# Interface edits in a minibinder against a single-stranded DNA-binding protein

The target was a single-stranded DNA-binding protein from Comamonadaceae, possibly one domain of it. Its site comprised β-strands and adjoining loops, rich in arginine and lysine and interspersed with aromatic and polar side chains.

Target sequence: MNLNKVQLIGRLGRKPEIRTFPNGGKVANVSIATTEKWKDRESGQIREHTEWHDLAFNGRLADLVGENLDKGSLVYVEGSLRTRKWKDRETGLDRSKTEVAVDSVQFGPATNPNTRNQERSQADDHGYGYVGDPNLDERAPF

Starting minibinder, 91 residues: SYEIEKLFADLKAYYRANASKETLQEAIDEVMDIFADYGVSDDGMDELFSLFSYADYAADGNGTDLFSSLEEVVEVFFDQALAILEKYLNQ

All structures and binding outcomes described here were computed rather than measured. Each mutant was made from, and compared with, the best design so far, termed the baseline. Edited residues always belong to the binder.

## The Trp86 and Phe21 patches of the target

Given Phe49→Pro + Phe67→Arg, the model expected greatly diminished binding. Binder Phe49 had rested against target Arg84, Trp86 and Lys97, whereas loop residue Phe67 only grazed target Asn23. The mutant could not be placed reliably. Proline probably both removed central packing and distorted helix 3, although the edits were not separated.

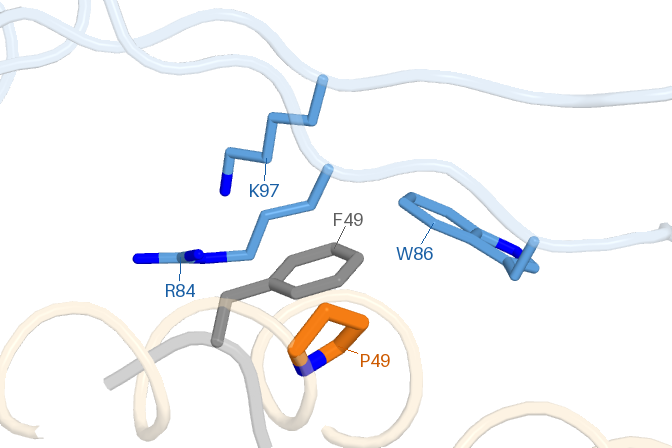
Phe49→Pro beside target Arg84, Trp86 and Lys97, with the old side chain gray, the new one orange and target residues blue. Throughout, dashed lines are the polar contacts of just the one model drawn; the text counts only contacts that most of the models share.

The Gln25→Asp + Leu66→Tyr mutant was predicted to bind much like the baseline. Tyr66 extended the binder loop's contact from target Gly24 to Gly25 and Gly59, while binder position 25 stayed marginal. The wider footprint brought no evident benefit, and neither edit was kept.

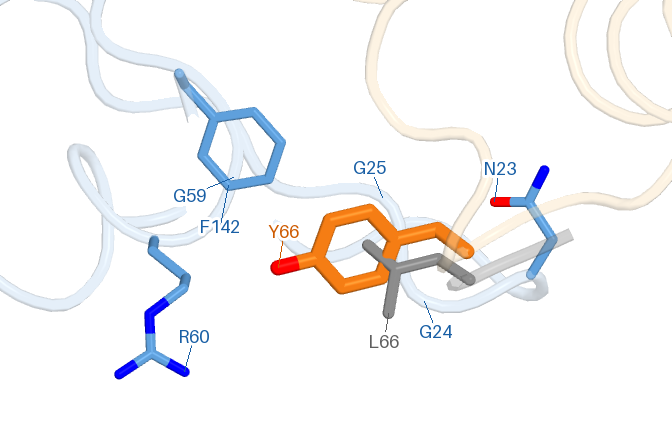
Leu66→Tyr near target Gly24, Gly25 and Gly59.

In terms of predicted binding, Met32→Tyr + Phe52→Tyr was a large step backward. Both tyrosines retained their predecessors' contacts, including those with target Arg84. However, binder Phe49 lost target Trp86, and binder Asp56 lost its salt bridge to Arg84, suggesting that the added bulk disturbed neighboring interactions.

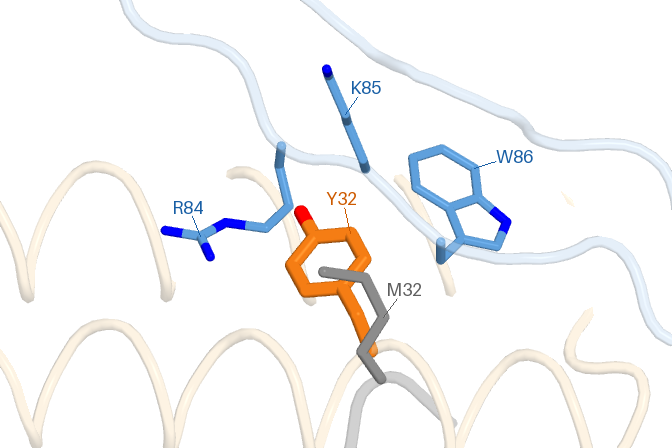
Met32→Tyr beside target Arg84, Lys85 and Trp86.

Leu51→His + Tyr57→Phe could be called a heavy loser for modelled binding. In helix 3, Leu51 had contacted target Phe21, and Tyr57 target Asn58. No dependable pose emerged, so the cost of a more polar residue facing Phe21 could not be distinguished from that of removing a hydroxyl.

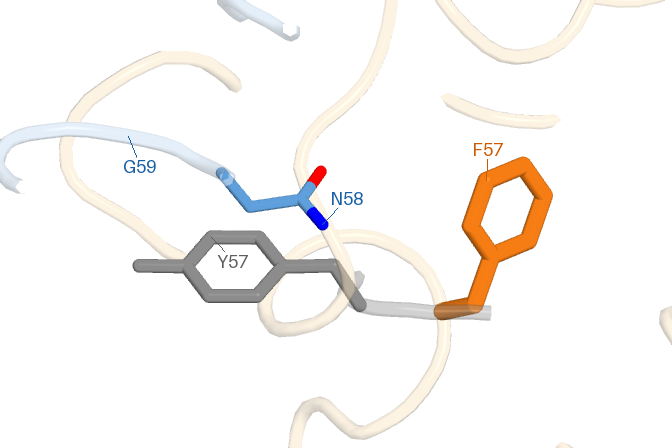
Tyr57→Phe near target Asn58 and Gly59, with the mutant laid onto the earlier design's pose.

Given Ser50→Glu + Leu51→Arg, binding was expected to be much weaker. Binder Ser50 had hydrogen-bonded to target Asn29, beside the contact between binder Leu51 and target Phe21. Long, charged side chains plausibly suited neither role, but the mutant's placement was too uncertain to tell.

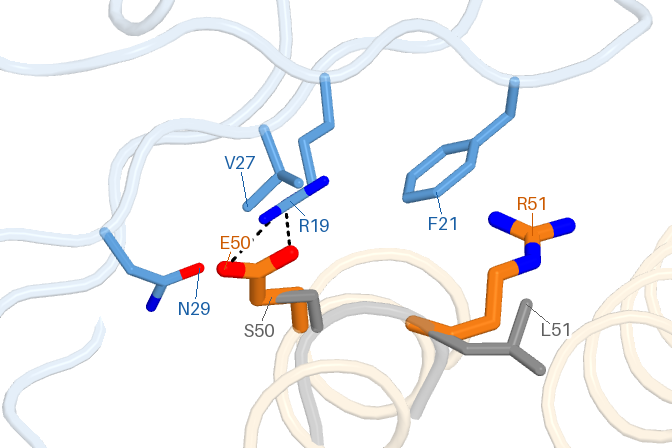
Ser50→Glu + Leu51→Arg beside target Arg19, Phe21, Val27 and Asn29.

## The target's arginines and the Asn58 edge

The Asp37→Trp + Phe52→Ile mutant was a weaker predicted binder than the baseline, still the starting design. Trp37 lay against target Arg89 in place of a backbone hydrogen bond, and the smaller Ile52 scarcely reached target Arg84. Either change could have contributed.

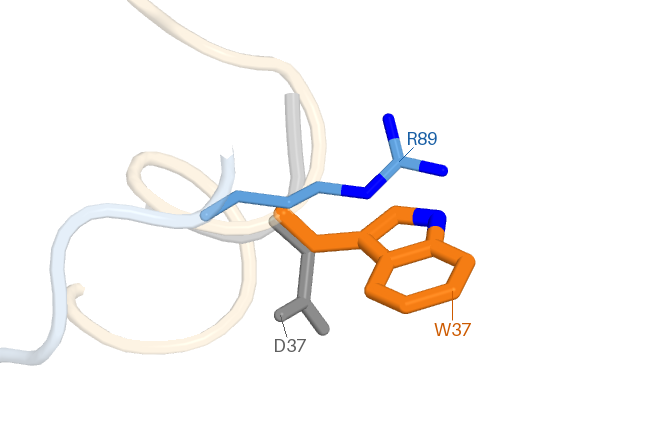
Asp37→Trp beside target Arg89.

In terms of computed binding, Phe52→Ile + Tyr57→Trp was an improvement, and both edits entered the baseline. The larger ring of Trp57 covered target Gly59 as well as Asn58, and binder Ser50 gained a hydrogen bond to target Arg19. Because Ile52 was shared with the preceding mutant, the contrast suggested a benefit from Trp57, a penalty from Trp37, or both.

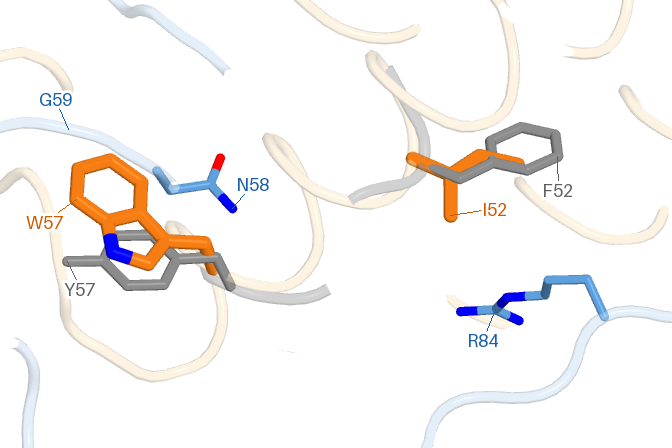
Phe52→Ile + Tyr57→Trp near target Asn58, Gly59 and Arg84, with the old binder laid onto the new pose.

Ser50→His + Tyr54→Leu counted as a loser for predicted binding. His50 kept the hydrogen bond to target Asn29 but not that to Arg19. Leu54 preserved packing against target Phe21, Gly25 and Val27 while giving up a hydrogen bond to Asn23. Either polar loss might have mattered.

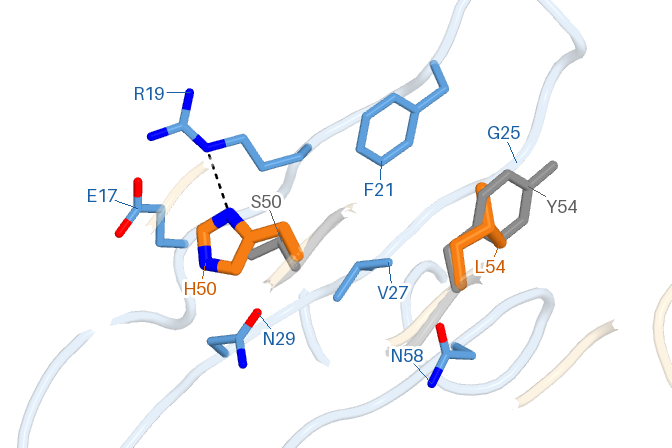
Ser50→His + Tyr54→Leu beside target Arg19, Phe21, Val27 and Asn29.

Given Gln25→Asp + Asp56→Glu, the model expected improved binding, and this mutant became the baseline. Binder position 25 relinquished its hydrogen bond to target Arg84, while Glu56 maintained salt bridges to target Arg82 and Arg84. Glutamate's extra reach may have let the helices settle better, since binder Met32, Ala36 and Ser50 gained packing against target Lys85, Trp86 and Val27, respectively.

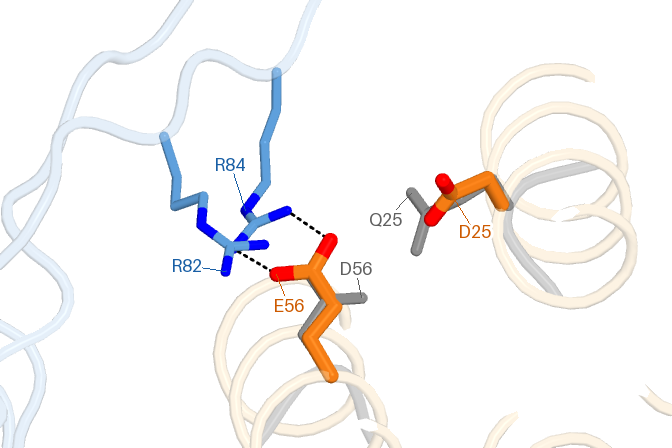
Gln25→Asp + Asp56→Glu near target Arg82 and Arg84.

## Helix 2 and the flanking contacts

The Met32→Gln + Ala36→Trp mutant was predicted to bind far more weakly than the baseline. Gln32 exchanged packing for a hydrogen bond to the backbone of target Lys85. Trp36 lay along target Lys87, Asp88 and Arg89, whereas alanine had met Trp86. Salt bridges from binder Asp42 and Asp46 to target Arg95 and Lys97 disappeared, perhaps because the bulky ring displaced this part of the target.

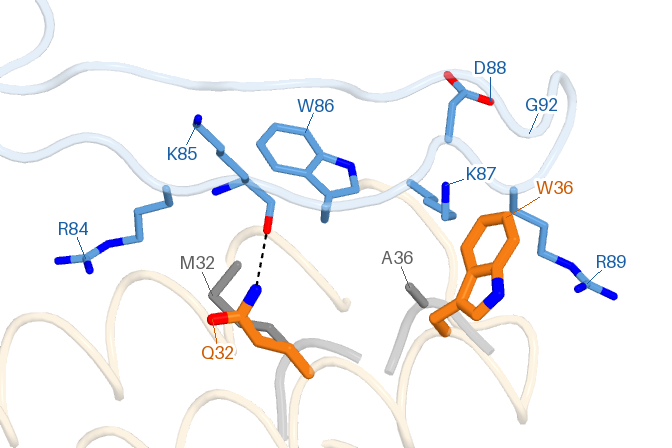
Met32→Gln + Ala36→Trp beside target residues Arg84 through Arg89.

In terms of modelled binding, Trp57→Tyr + Leu66→Ala was a step backward. Tyr57 still reached target Asn58 and Gly59, but Ala66 fell short of target Gly24, and binder Met32 lost its packing. Smaller side chains probably buried less of this glycine-rich surface.

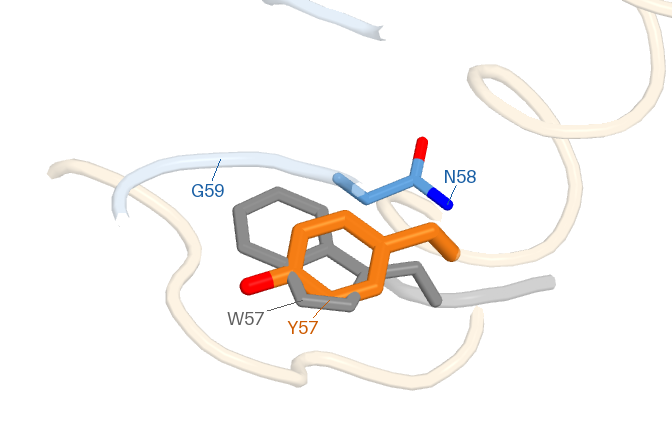
Trp57→Tyr near target Asn58 and Gly59.

Ala36→Asp + Ser50→Asp emerged as a loser for predicted binding. Asp36 added a hydrogen bond to the backbone of target Lys87, and Asp50 formed a salt bridge with target Arg19, but binder Asp46 lost its bridge to target Lys97. The new interactions may not have repaid the cost of stripping water from the carboxylates.

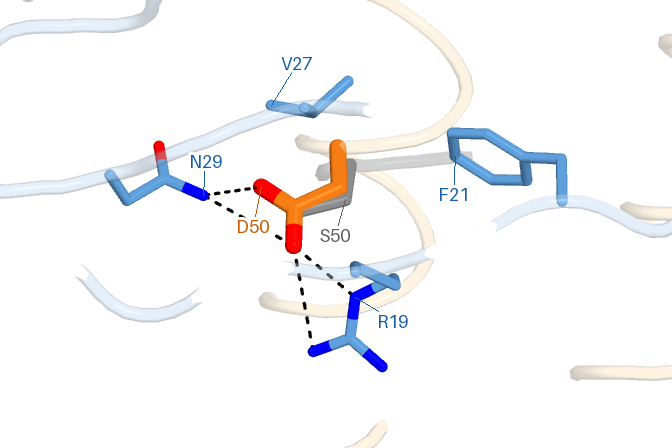
Ser50→Asp beside target Arg19, Val27 and Asn29.

Given Met32→Ile + Tyr54→Leu, binding was expected to improve, and both edits were carried forward. Ile32 contacted target Arg84 and Trp86, where methionine had met Arg84 and Lys85. Leu54 kept target Phe21 and Gly25, added Val27, and replaced the hydrogen bond to Asn23 with a backbone one to Asn58. Compact aliphatic residues appeared to suit these patches, making His50 the likelier cause of the earlier setback involving Leu54.

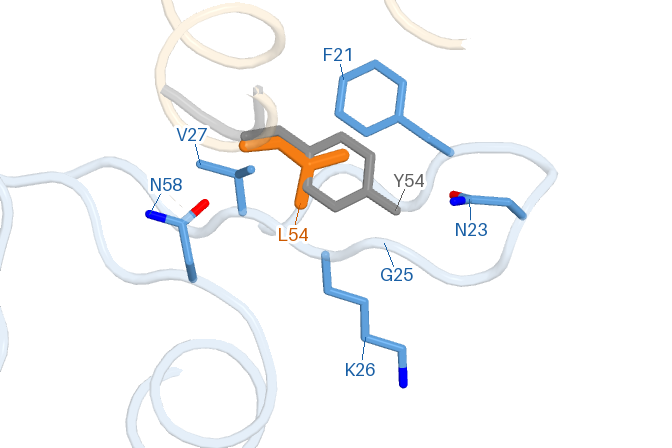
Tyr54→Leu among target Phe21, Gly25, Val27 and Asn58.

## Helix 3 against the target's strands

The Gly39→Asp + Ser53→Ile mutant was essentially no different from the baseline in predicted binding and was not retained. Ile53 traded a hydrogen bond to target Asn58 for packing against Val27 and Ala56, while binder Leu54 lost target Val27 and Asn58. Asp39 approached the like charges of target Asp88 and Glu90. Gains and losses may have cancelled.

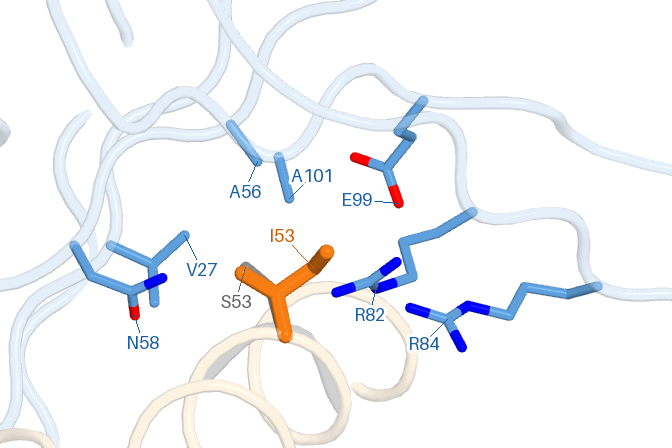
Ser53→Ile beside target Val27, Ala56 and Asn58.

In terms of computed binding, Ser53→Asp + Phe67→Thr was a large step backward. Asp53 formed a salt bridge with target Arg84 but sat near the negatively charged target Glu99, and Thr67 retained little of phenylalanine's contact with target Asn23. The binder shifted, loosening the packing of its Ile32 and Ala36.

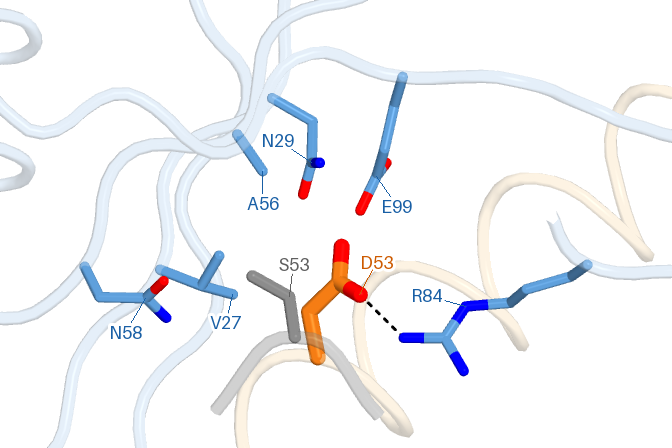
Ser53→Asp near target Asn58, Arg84 and Glu99.

Ile32→Arg + Ser53→Asp could be called a severe loser for predicted binding. Arg32 contacted target Lys85 and Trp86 but left Arg84, and it brought positive charge to a basic patch. Asp53 again bridged to target Arg84 while approaching Glu99. Repulsion there was a plausible common cause, although Asp53 was never tested alone.

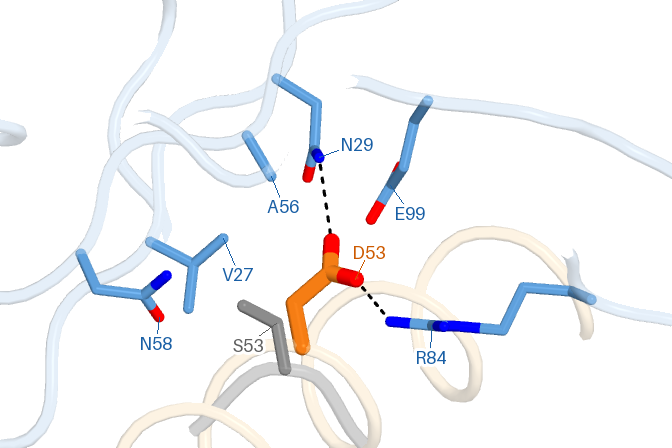
Ser53→Asp among target Val27, Asn29, Ala56, Arg84 and Glu99.

Given Glu47→Gln + Glu56→Leu, the model expected roughly unaltered binding, and the baseline stood. Gln47 leaned on target Arg19 as glutamate had. Leu56 replaced the salt bridges to target Arg82 and Arg84 with packing against Arg82, suggesting that nonpolar contact could substitute for charge pairing here.

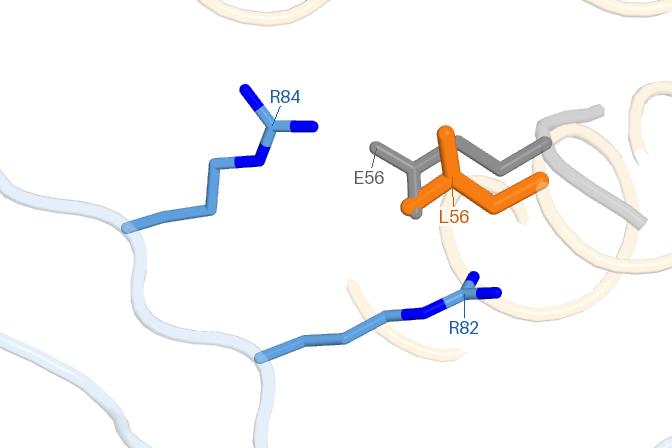
Glu56→Leu beside target Arg82 and Arg84.

## The interface as a whole

The best design carried Gln25→Asp + Met32→Ile + Phe52→Ile + Tyr54→Leu + Asp56→Glu + Tyr57→Trp. It was predicted to bind far better than the starting design, with a confidently modelled interface.

Final sequence: SYEIEKLFADLKAYYRANASKETLDEAIDEVIDIFADYGVSDDGMDELFSLISLAEWAADGNGTDLFSSLEEVVEVFFDQALAILEKYLNQ

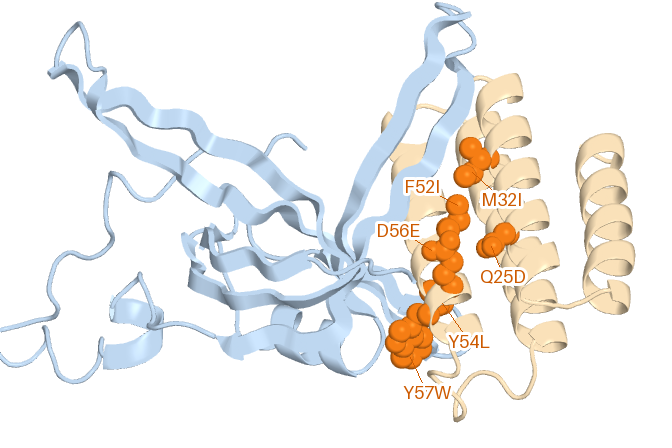
The whole final complex, with the target pale blue, the binder pale orange and side chains that differ from the start shown as orange spheres.

The predictions favored a binder with nonpolar surfaces over the target's aromatic patches. Binder Ile32, Ala36, Met45 and Phe49 gathered around target Trp86, while binder Leu51 and Leu54 covered target Phe21. The favored design also placed a large aromatic at position 57 over target Asn58 and Gly59, a small hydrogen-bonding serine at 50, and sizeable hydrophobic loop residues at 66 and 67. Binder Asp42, Asp46, Glu56 and Asp60 paired with the surrounding basic residues, although the charge at 56 appeared replaceable, and position 53 seemed to accept serine or isoleucine.

Because edits came in pairs, individual liabilities remained inferences. The predictions disfavored mutants with proline at binder position 49, tyrosine or polar residues at 32, bulk or charge at 36 and 50, tryptophan at 37, polar residues at 51, or aspartate at 53 near target Glu99. Even on this basic site, they favored preserving close packing over adding salt bridges.